Q: The target is a metal-sulfur cluster assembly factor: MSTLSLPSEAEVREALKTVYDPEIGINIVDLGLIYDVEVQEAGLVDINMTLTTPGCPLSHVIGEQVREALEGMPGITDVKLNLVWTPSWNPTMMSEDAKMELGMDQY

The starting nanobody, numbered sequentially along its chain, is: QVQLQESGGGLVQPGGSLRLSCAASGTVYRFALMGWYRQAPGKERELVASILLGIYTEYAESVEGRFTISRDNVKNTLYLQMNSLKPEDTAMYYCRDNRDNSWGQGTQVTVSS

Modelled complex:
Amino acid sequence: MSTLSLPSEAEVREALKTVYDPEIGINIVDLGLIYDVEVQEAGLVDINMTLTTPGCPLSHVIGEQVREALEGMPGITDVKLNLVWTPSWNPTMMSEDAKMELGMDQY
Amino acid sequence: QVQLQESGGGLVQPGGSLRLSCAASGTVYRFALMGWYRQAPGKERELVASILLGIYTEYAESVEGRFTISRDNVKNTLYLQMNSLKPEDTAMYYCRDNRDNSWGQGTQVTVSS
């Protein structure tokens, strides 16, 4: 079987670090908003993601930015975004870098 | 960038209540981490309570169950409801925006019989 040229989950997550939550000013990966990434053999990227607040009006803006971040990657044919609320987001889902930027490590 | 001004301190008897307010202006990010700190004479400044994104709260053990932190996102005002006050709560209370590392000038709370 030939080697597939599709991006890995890690490569997709790295690309998504260019997408920021405009109210918090931290990228959506470091905020822990990306729950699952699946790269299917046909080049569909299926993403389960959440927001820090249900009903946030910014979901459309963030969704557009996610699509734009991934559309140029080799082998990707489509992006499916699923907004999910289980588990509920909480601050422990943030990376250490995000916690440091928010000043949570300074006492 | 962020300006913070505390109010609501005062003299109160043990067992009493006070509500502190911190008006924030020049807000950089609406959902930042904010907190209340206090410093008694001769002691180091300590965290009393913090709130992240306006809803995720943490408290010092010494005030848990007695104090409640909250934020009105419309008014950009941080609150500390202090109930069942003890002489040990006597201190200058400061509001802080952690991300900006901005501090208010403080409001004095004195709990004395």

A: Every structure and binding effect here is computed rather than measured.

Q: The binder's Phe31, in CDR1, packs against target Glu23. True or false: changing phenylalanine 31 to leucine is predicted to improve on the parent.

A: False, the two roughly tie. Leu31 makes no steady contact, and binder Arg99 loses its hydrogen bond to target Gly25. Binder Arg30 picks up packing and a backbone hydrogen bond with Glu23, which may compensate. The parent stays.

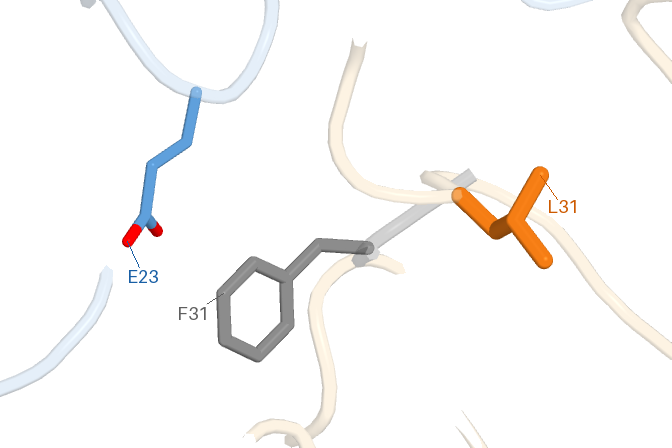
Phenylalanine 31 to leucine beside target Glu23, with the old side chain gray, the new one orange and the target blue. Each close-up shows one of several predicted models, with close polar atoms joined by dashes; the description keeps to bonds found in a majority of the models.

Q: Arg96 in CDR3 only grazes target Gln106 and Tyr107. Does arginine 96 to asparagine raise, lower or preserve predicted binding?

A: It lowers it sharply, leaving no reliable binding pose. Such light contacts don't explain this; the arginine may help shape CDR3.

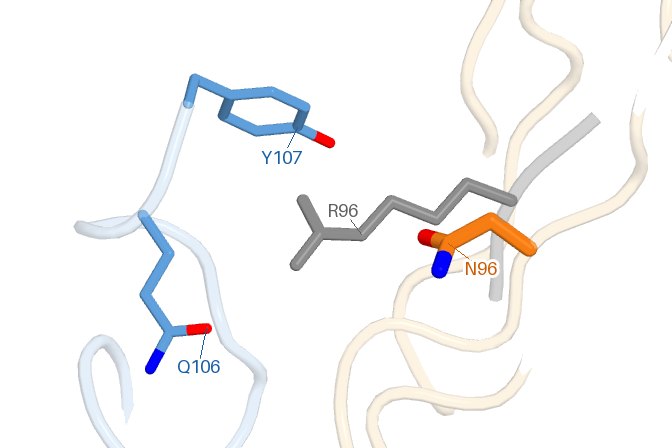
Arginine 96 to asparagine near target Gln106 and Tyr107.

Q: Binder Tyr29 rests on target Glu23, Ile24 and Gly25, and Leu53 in CDR2 on target Ile24, Thr52 and Trp89. How does tyrosine 29 to glycine with leucine 53 to alanine rank?

A: Far below the parent in predicted binding, with no settled pose. Both substitutions strip away side chains that cover Ile24, a plausible cause, though their effects can't be separated.

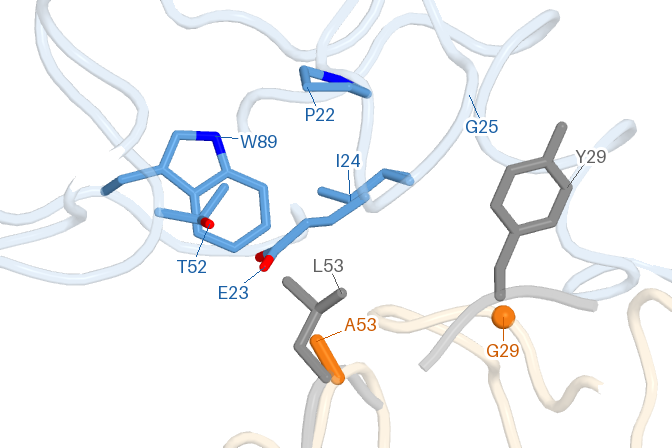
Tyrosine 29 to glycine and leucine 53 to alanine, overlaid on the parent's pose near target Ile24 and Trp89.

Q: Binder Arg99 forms a salt bridge with target Glu101, packs on it and Leu102, and hydrogen bonds to the backbone of Ile24 and Gly25. Does arginine 99 to isoleucine compromise recognition?

A: Yes, predicted binding falls and the pose becomes uncertain. Isoleucine offers neither a charge nor side-chain hydrogen bonds, so it probably can't link the target's loop and helix as arginine does.

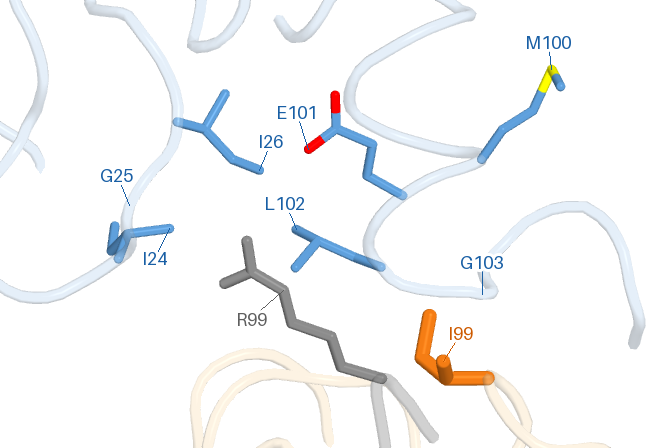
Arginine 99 to isoleucine among target Ile24, Gly25, Glu101 and Leu102.

Q: Binder Tyr56 packs on target Trp89 and Pro91 and hydrogen bonds to the Trp89 backbone, while Tyr29 covers the Ile24 loop. Do tyrosine 29 to serine and tyrosine 56 to asparagine together help?

A: No, predicted binding is much worse, and no pose is convincing. Small polar side chains probably can't replace the rings' packing, but either substitution could be responsible.

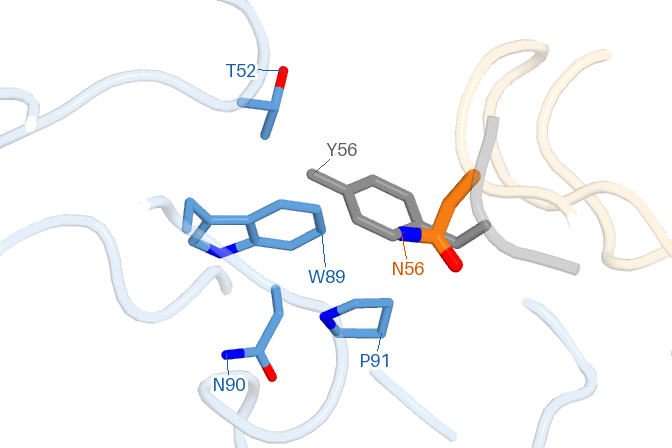
Tyrosine 56 to asparagine beside target Trp89 and Pro91.

Q: Back to binder Phe31, against target Glu23. True or false: phenylalanine 31 to isoleucine would outperform the parent.

A: False, they are predicted to tie. Like leucine, isoleucine has no lasting contact, and binder Arg99 again loses its bond to target Gly25. The ring seems dispensable in this parent, which stays.

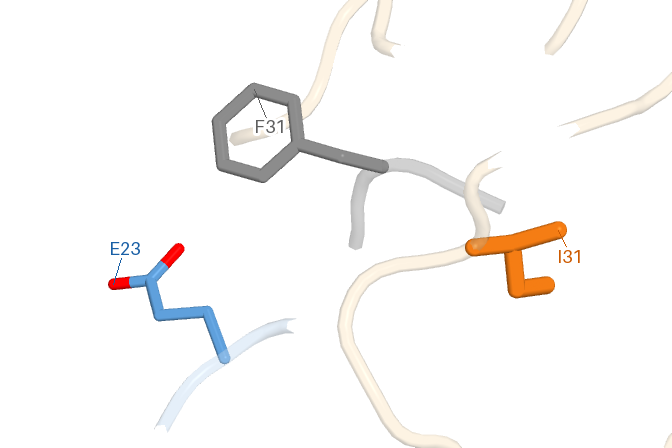
Phenylalanine 31 to isoleucine near target Glu23.

Q: Binder Leu52 packs on target Pro91 and Met104. Does leucine 52 to methionine raise, lower or preserve predicted binding?

A: It preserves it. Methionine also reaches target Trp89 and Met94, and binder Ala32 meets target Leu102, while the bond from Arg99 to Gly25 goes. This hydrophobic patch seems to accept either side chain, and leucine stays.

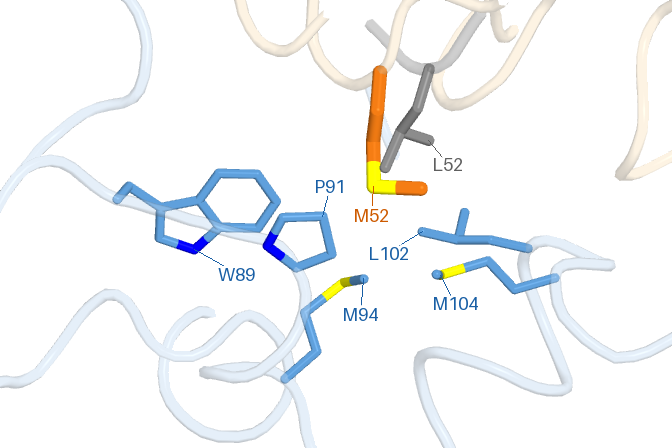
Leucine 52 to methionine among target Trp89, Pro91, Met94 and Met104.

Q: Binder Tyr29 lies on the target's Ile24 loop, and Arg96 brushes target Gln106 and Tyr107. Where does tyrosine 29 to histidine with arginine 96 to glycine rank?

A: Far below the parent, with no dependable pose predicted. Replacing Arg96 is damaging even alone, so this says little about histidine.

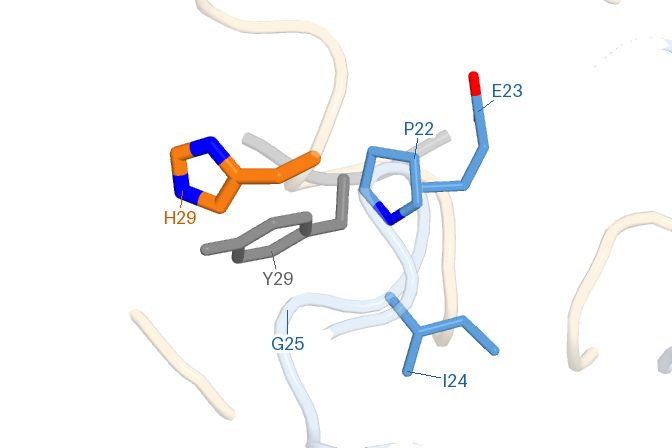
Tyrosine 29 to histidine beside target Glu23, Ile24 and Gly25.

Q: Binder Asn98 packs on target Gly103 and hydrogen bonds to its backbone. Does asparagine 98 to aspartate compromise recognition?

A: Yes, severely in the prediction, and the mutant finds no clear pose. The shape barely changes, so a negative charge close to the target's backbone is the likely problem.

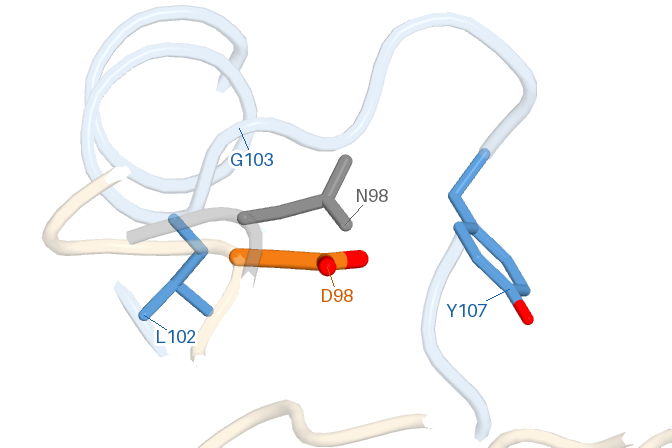
Asparagine 98 to aspartate near target Leu102, Gly103 and Tyr107.

Q: Binder Arg96 skims target Gln106 and Tyr107, and Arg99 pairs with target Glu101. Do arginine 96 to phenylalanine and arginine 99 to tyrosine together improve binding?

A: No, predicted binding drops steeply, without a credible pose. The salt bridge can't form, and both positions also suffer when substituted singly, so both may contribute.

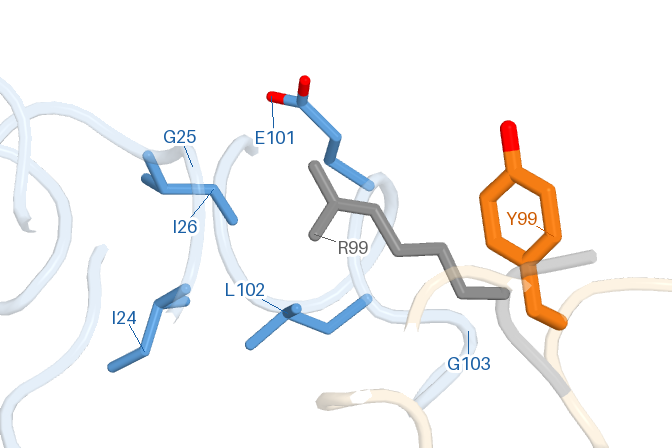
Arginine 99 to tyrosine near target Ile24, Glu101 and Leu102.

Q: Binder Ala32 has no steady contact, and Tyr56 packs on target Trp89 and Pro91, bonding to the Trp89 backbone. True or false: alanine 32 to glycine with tyrosine 56 to phenylalanine would beat the parent.

A: True, predicted binding improves, and this becomes the parent. Phe56 keeps the packing without the hydrogen bond, Gly32 grazes target Leu102, and binder Leu33 gains a backbone hydrogen bond with Leu102. Binder Asn98 and Arg99 lose their bonds to target Gly103 and Gly25, respectively. Glycine may let CDR1 settle closer, but neither substitution can be credited alone.

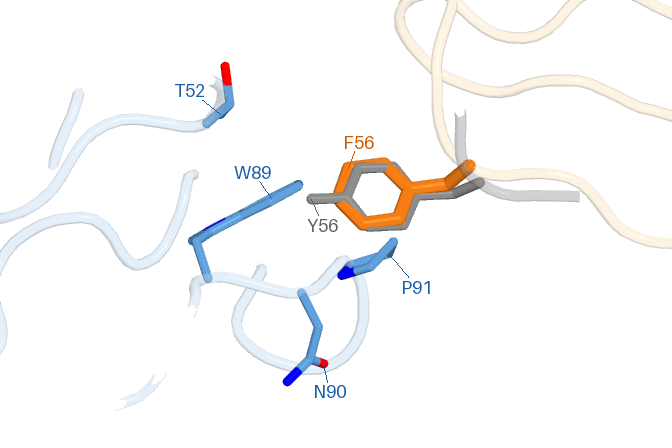
Tyrosine 56 to phenylalanine against target Trp89 and Pro91.

Q: Besides that backbone bond, binder Leu33 packs on target Met104. Does leucine 33 to tryptophan raise, lower or preserve predicted binding?

A: It lowers it greatly, and no pose is trustworthy. The double ring may be too bulky here.

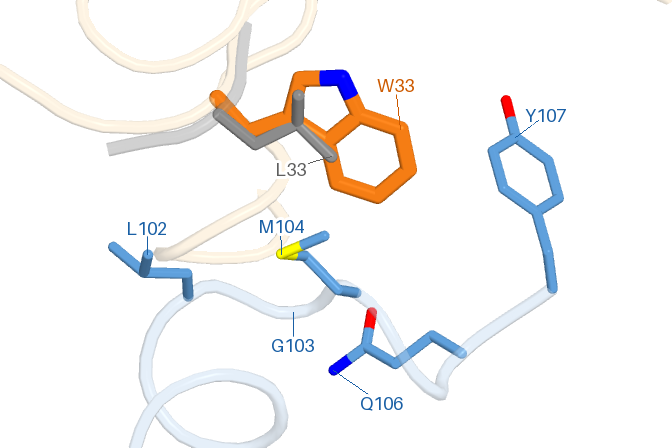
Leucine 33 to tryptophan near target Leu102, Gly103 and Met104.

Q: Binder Asn98 rests on target Gly103, and Arg99 holds target Ile24, Glu101 and Leu102. How does asparagine 98 to tyrosine with arginine 99 to glutamine rank?

A: Far below the parent in the prediction, with the pose unresolved. Glutamine can't form the salt bridge and tyrosine may crowd Gly103; either could account for it.

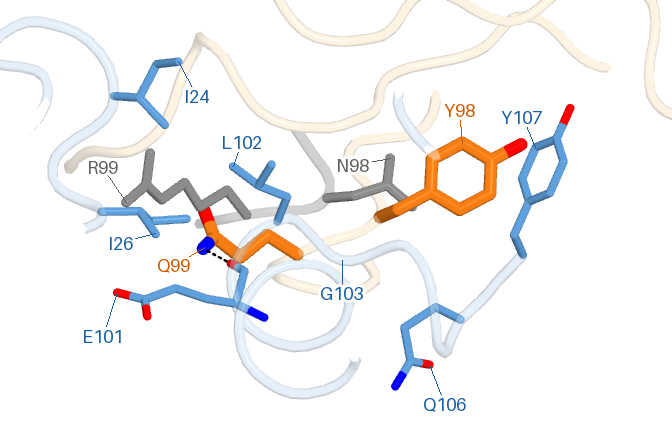
Asparagine 98 to tyrosine and arginine 99 to glutamine near target Glu101, Leu102 and Gly103.

Q: Ile55 in CDR2 makes only glancing contact with target Thr52 and Thr53. Does isoleucine 55 to arginine compromise recognition?

A: No, predicted recognition improves, and this mutant is the new parent. Arg55 hydrogen bonds to the backbone of target Thr52, and binder Leu53 gains packing on target Leu102. A long hydrogen-bond donor probably suits this polar loop better than isoleucine.

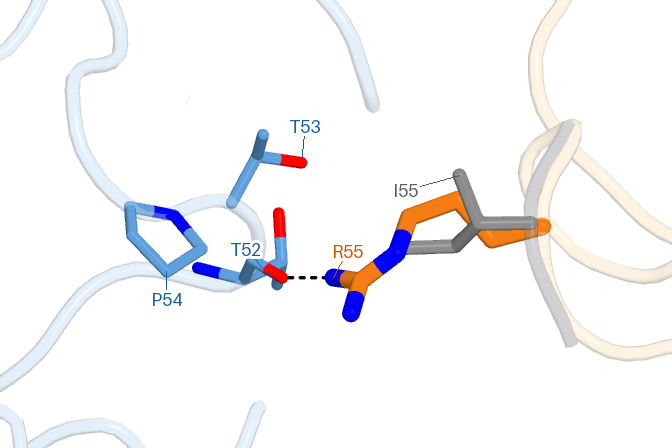
Isoleucine 55 to arginine beside target Thr52, Thr53 and Pro54.

Q: Binder Leu33 now packs on target Gly103 and Met104 and keeps its backbone bond to Leu102. Does leucine 33 to tryptophan help in this parent?

A: No, predicted binding is worse. Trp33 packs on the same pair, but the backbone bond goes, as do contacts from binder Leu52 to target Leu102 and binder Asn98 to target Gly103. Binder Tyr29 gains packing on target Ile24 and Gly25, and Arg30 a backbone bond with target Glu23. Bulk may again be the trouble.

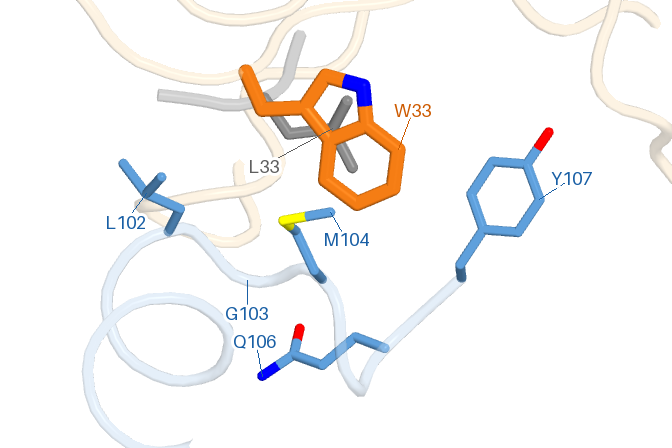
Leucine 33 to tryptophan against target Gly103 and Met104.

Q: Binder Leu33 sits on target Gly103 and Met104, and Arg55 bonds to target Thr52. True or false: leucine 33 to phenylalanine with arginine 55 to aspartate would outperform the parent.

A: False, it is predicted to do far worse. Phe33 packs on target Met104 and Tyr107 without the backbone bond, while Asp55 loses the Thr52 bond and just brushes target Thr53. Binder Leu53 trades target Leu102 for Thr52. This mutant alone can't separate the two substitutions.

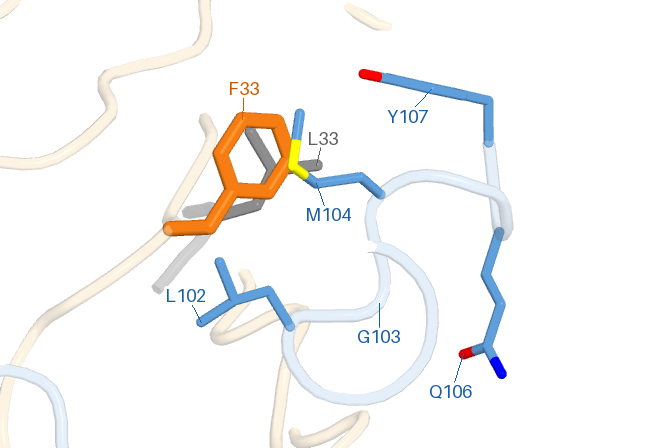
Leucine 33 to phenylalanine near target Met104 and Tyr107.

Q: Starting from the same Leu33 contacts, does leucine 33 to phenylalanine alone raise, lower or preserve predicted binding?

A: It raises it, and becomes the parent. Phe33 packs on target Gly103 and Met104, binder Tyr29 gains target Ile24 and Gly25, and Arg30 gains a backbone bond with target Glu23. Position 33's backbone bond and binder Leu52's contact with target Leu102 are lost. Tryptophan shifts contacts similarly, so they don't explain the gain; a single ring may simply fit better. This also points to Asp55, whose side chain can't donate a hydrogen bond, as the previous mutant's problem.

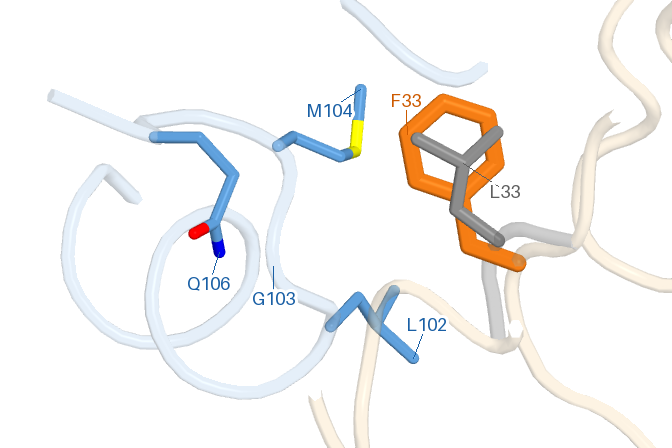
Leucine 33 to phenylalanine against target Gly103 and Met104.

Q: Asp100 in CDR3 has no steady contact with the target. How does aspartate 100 to serine rank?

A: About level with the parent in predicted binding. Serine makes no lasting contact either, which probably explains the tie, and aspartate stays.

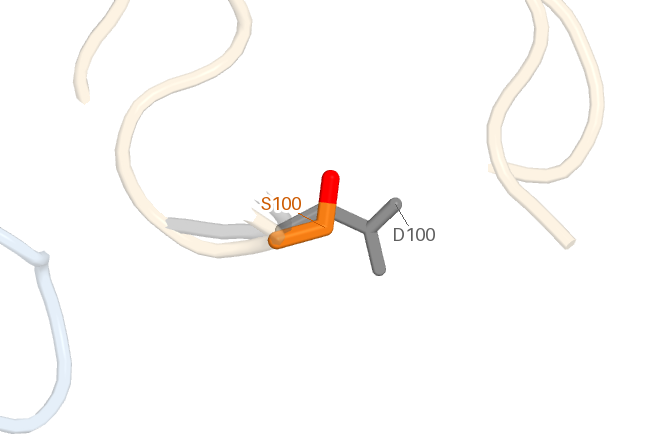
Aspartate 100 to serine, with no target residue close enough to draw.

Q: Which design comes out best?

A: The one combining alanine 32 to glycine, leucine 33 to phenylalanine, isoleucine 55 to arginine and tyrosine 56 to phenylalanine. It is predicted to bind far better than the start, with a confidently modelled interface: QVQLQESGGGLVQPGGSLRLSCAASGTVYRFGFMGWYRQAPGKERELVASILLGRFTEYAESVEGRFTISRDNVKNTLYLQMNSLKPEDTAMYYCRDNRDNSWGQGTQVTVSS

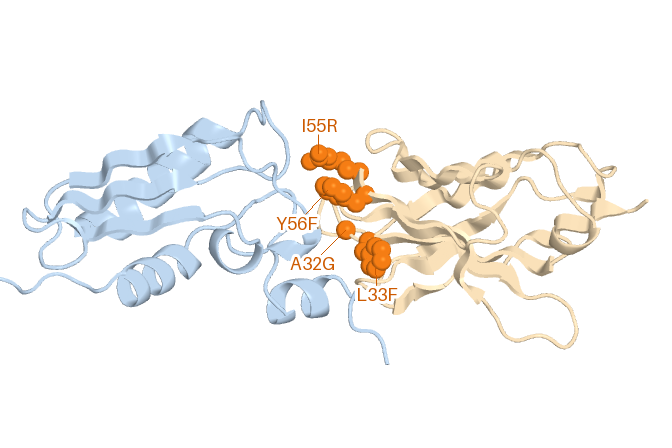
The final complex, with the target pale blue, the binder pale orange and the changed side chains as orange spheres.

Q: What does this target want from a binder?

A: The predictions favor hydrophobic packing flanked by arginines. On the binder, that means phenylalanine at 33 over target Gly103 and Met104, leucine or methionine at 52 against target Pro91 and Met104, and a ring at 56 on target Trp89 and Pro91. Tyr29 and Leu53 cover target Ile24 and look worth keeping, though they change only in double mutants, as does the favored Gly32.

Arginine is preferred at binder position 99 for target Glu101 and the Ile24 backbone, at 55 for the target's Thr52 backbone, and at 96 despite its faint contacts. In the final model, binder Arg30 adds a salt bridge to target Glu23, and both it and Phe31 bond to that residue backbone to backbone.

Binder positions 31 and 100 tolerate the substitutions tried. The predictions disfavor tryptophan at 33, aspartate at 55 or 98, and replacing Arg96 or Arg99.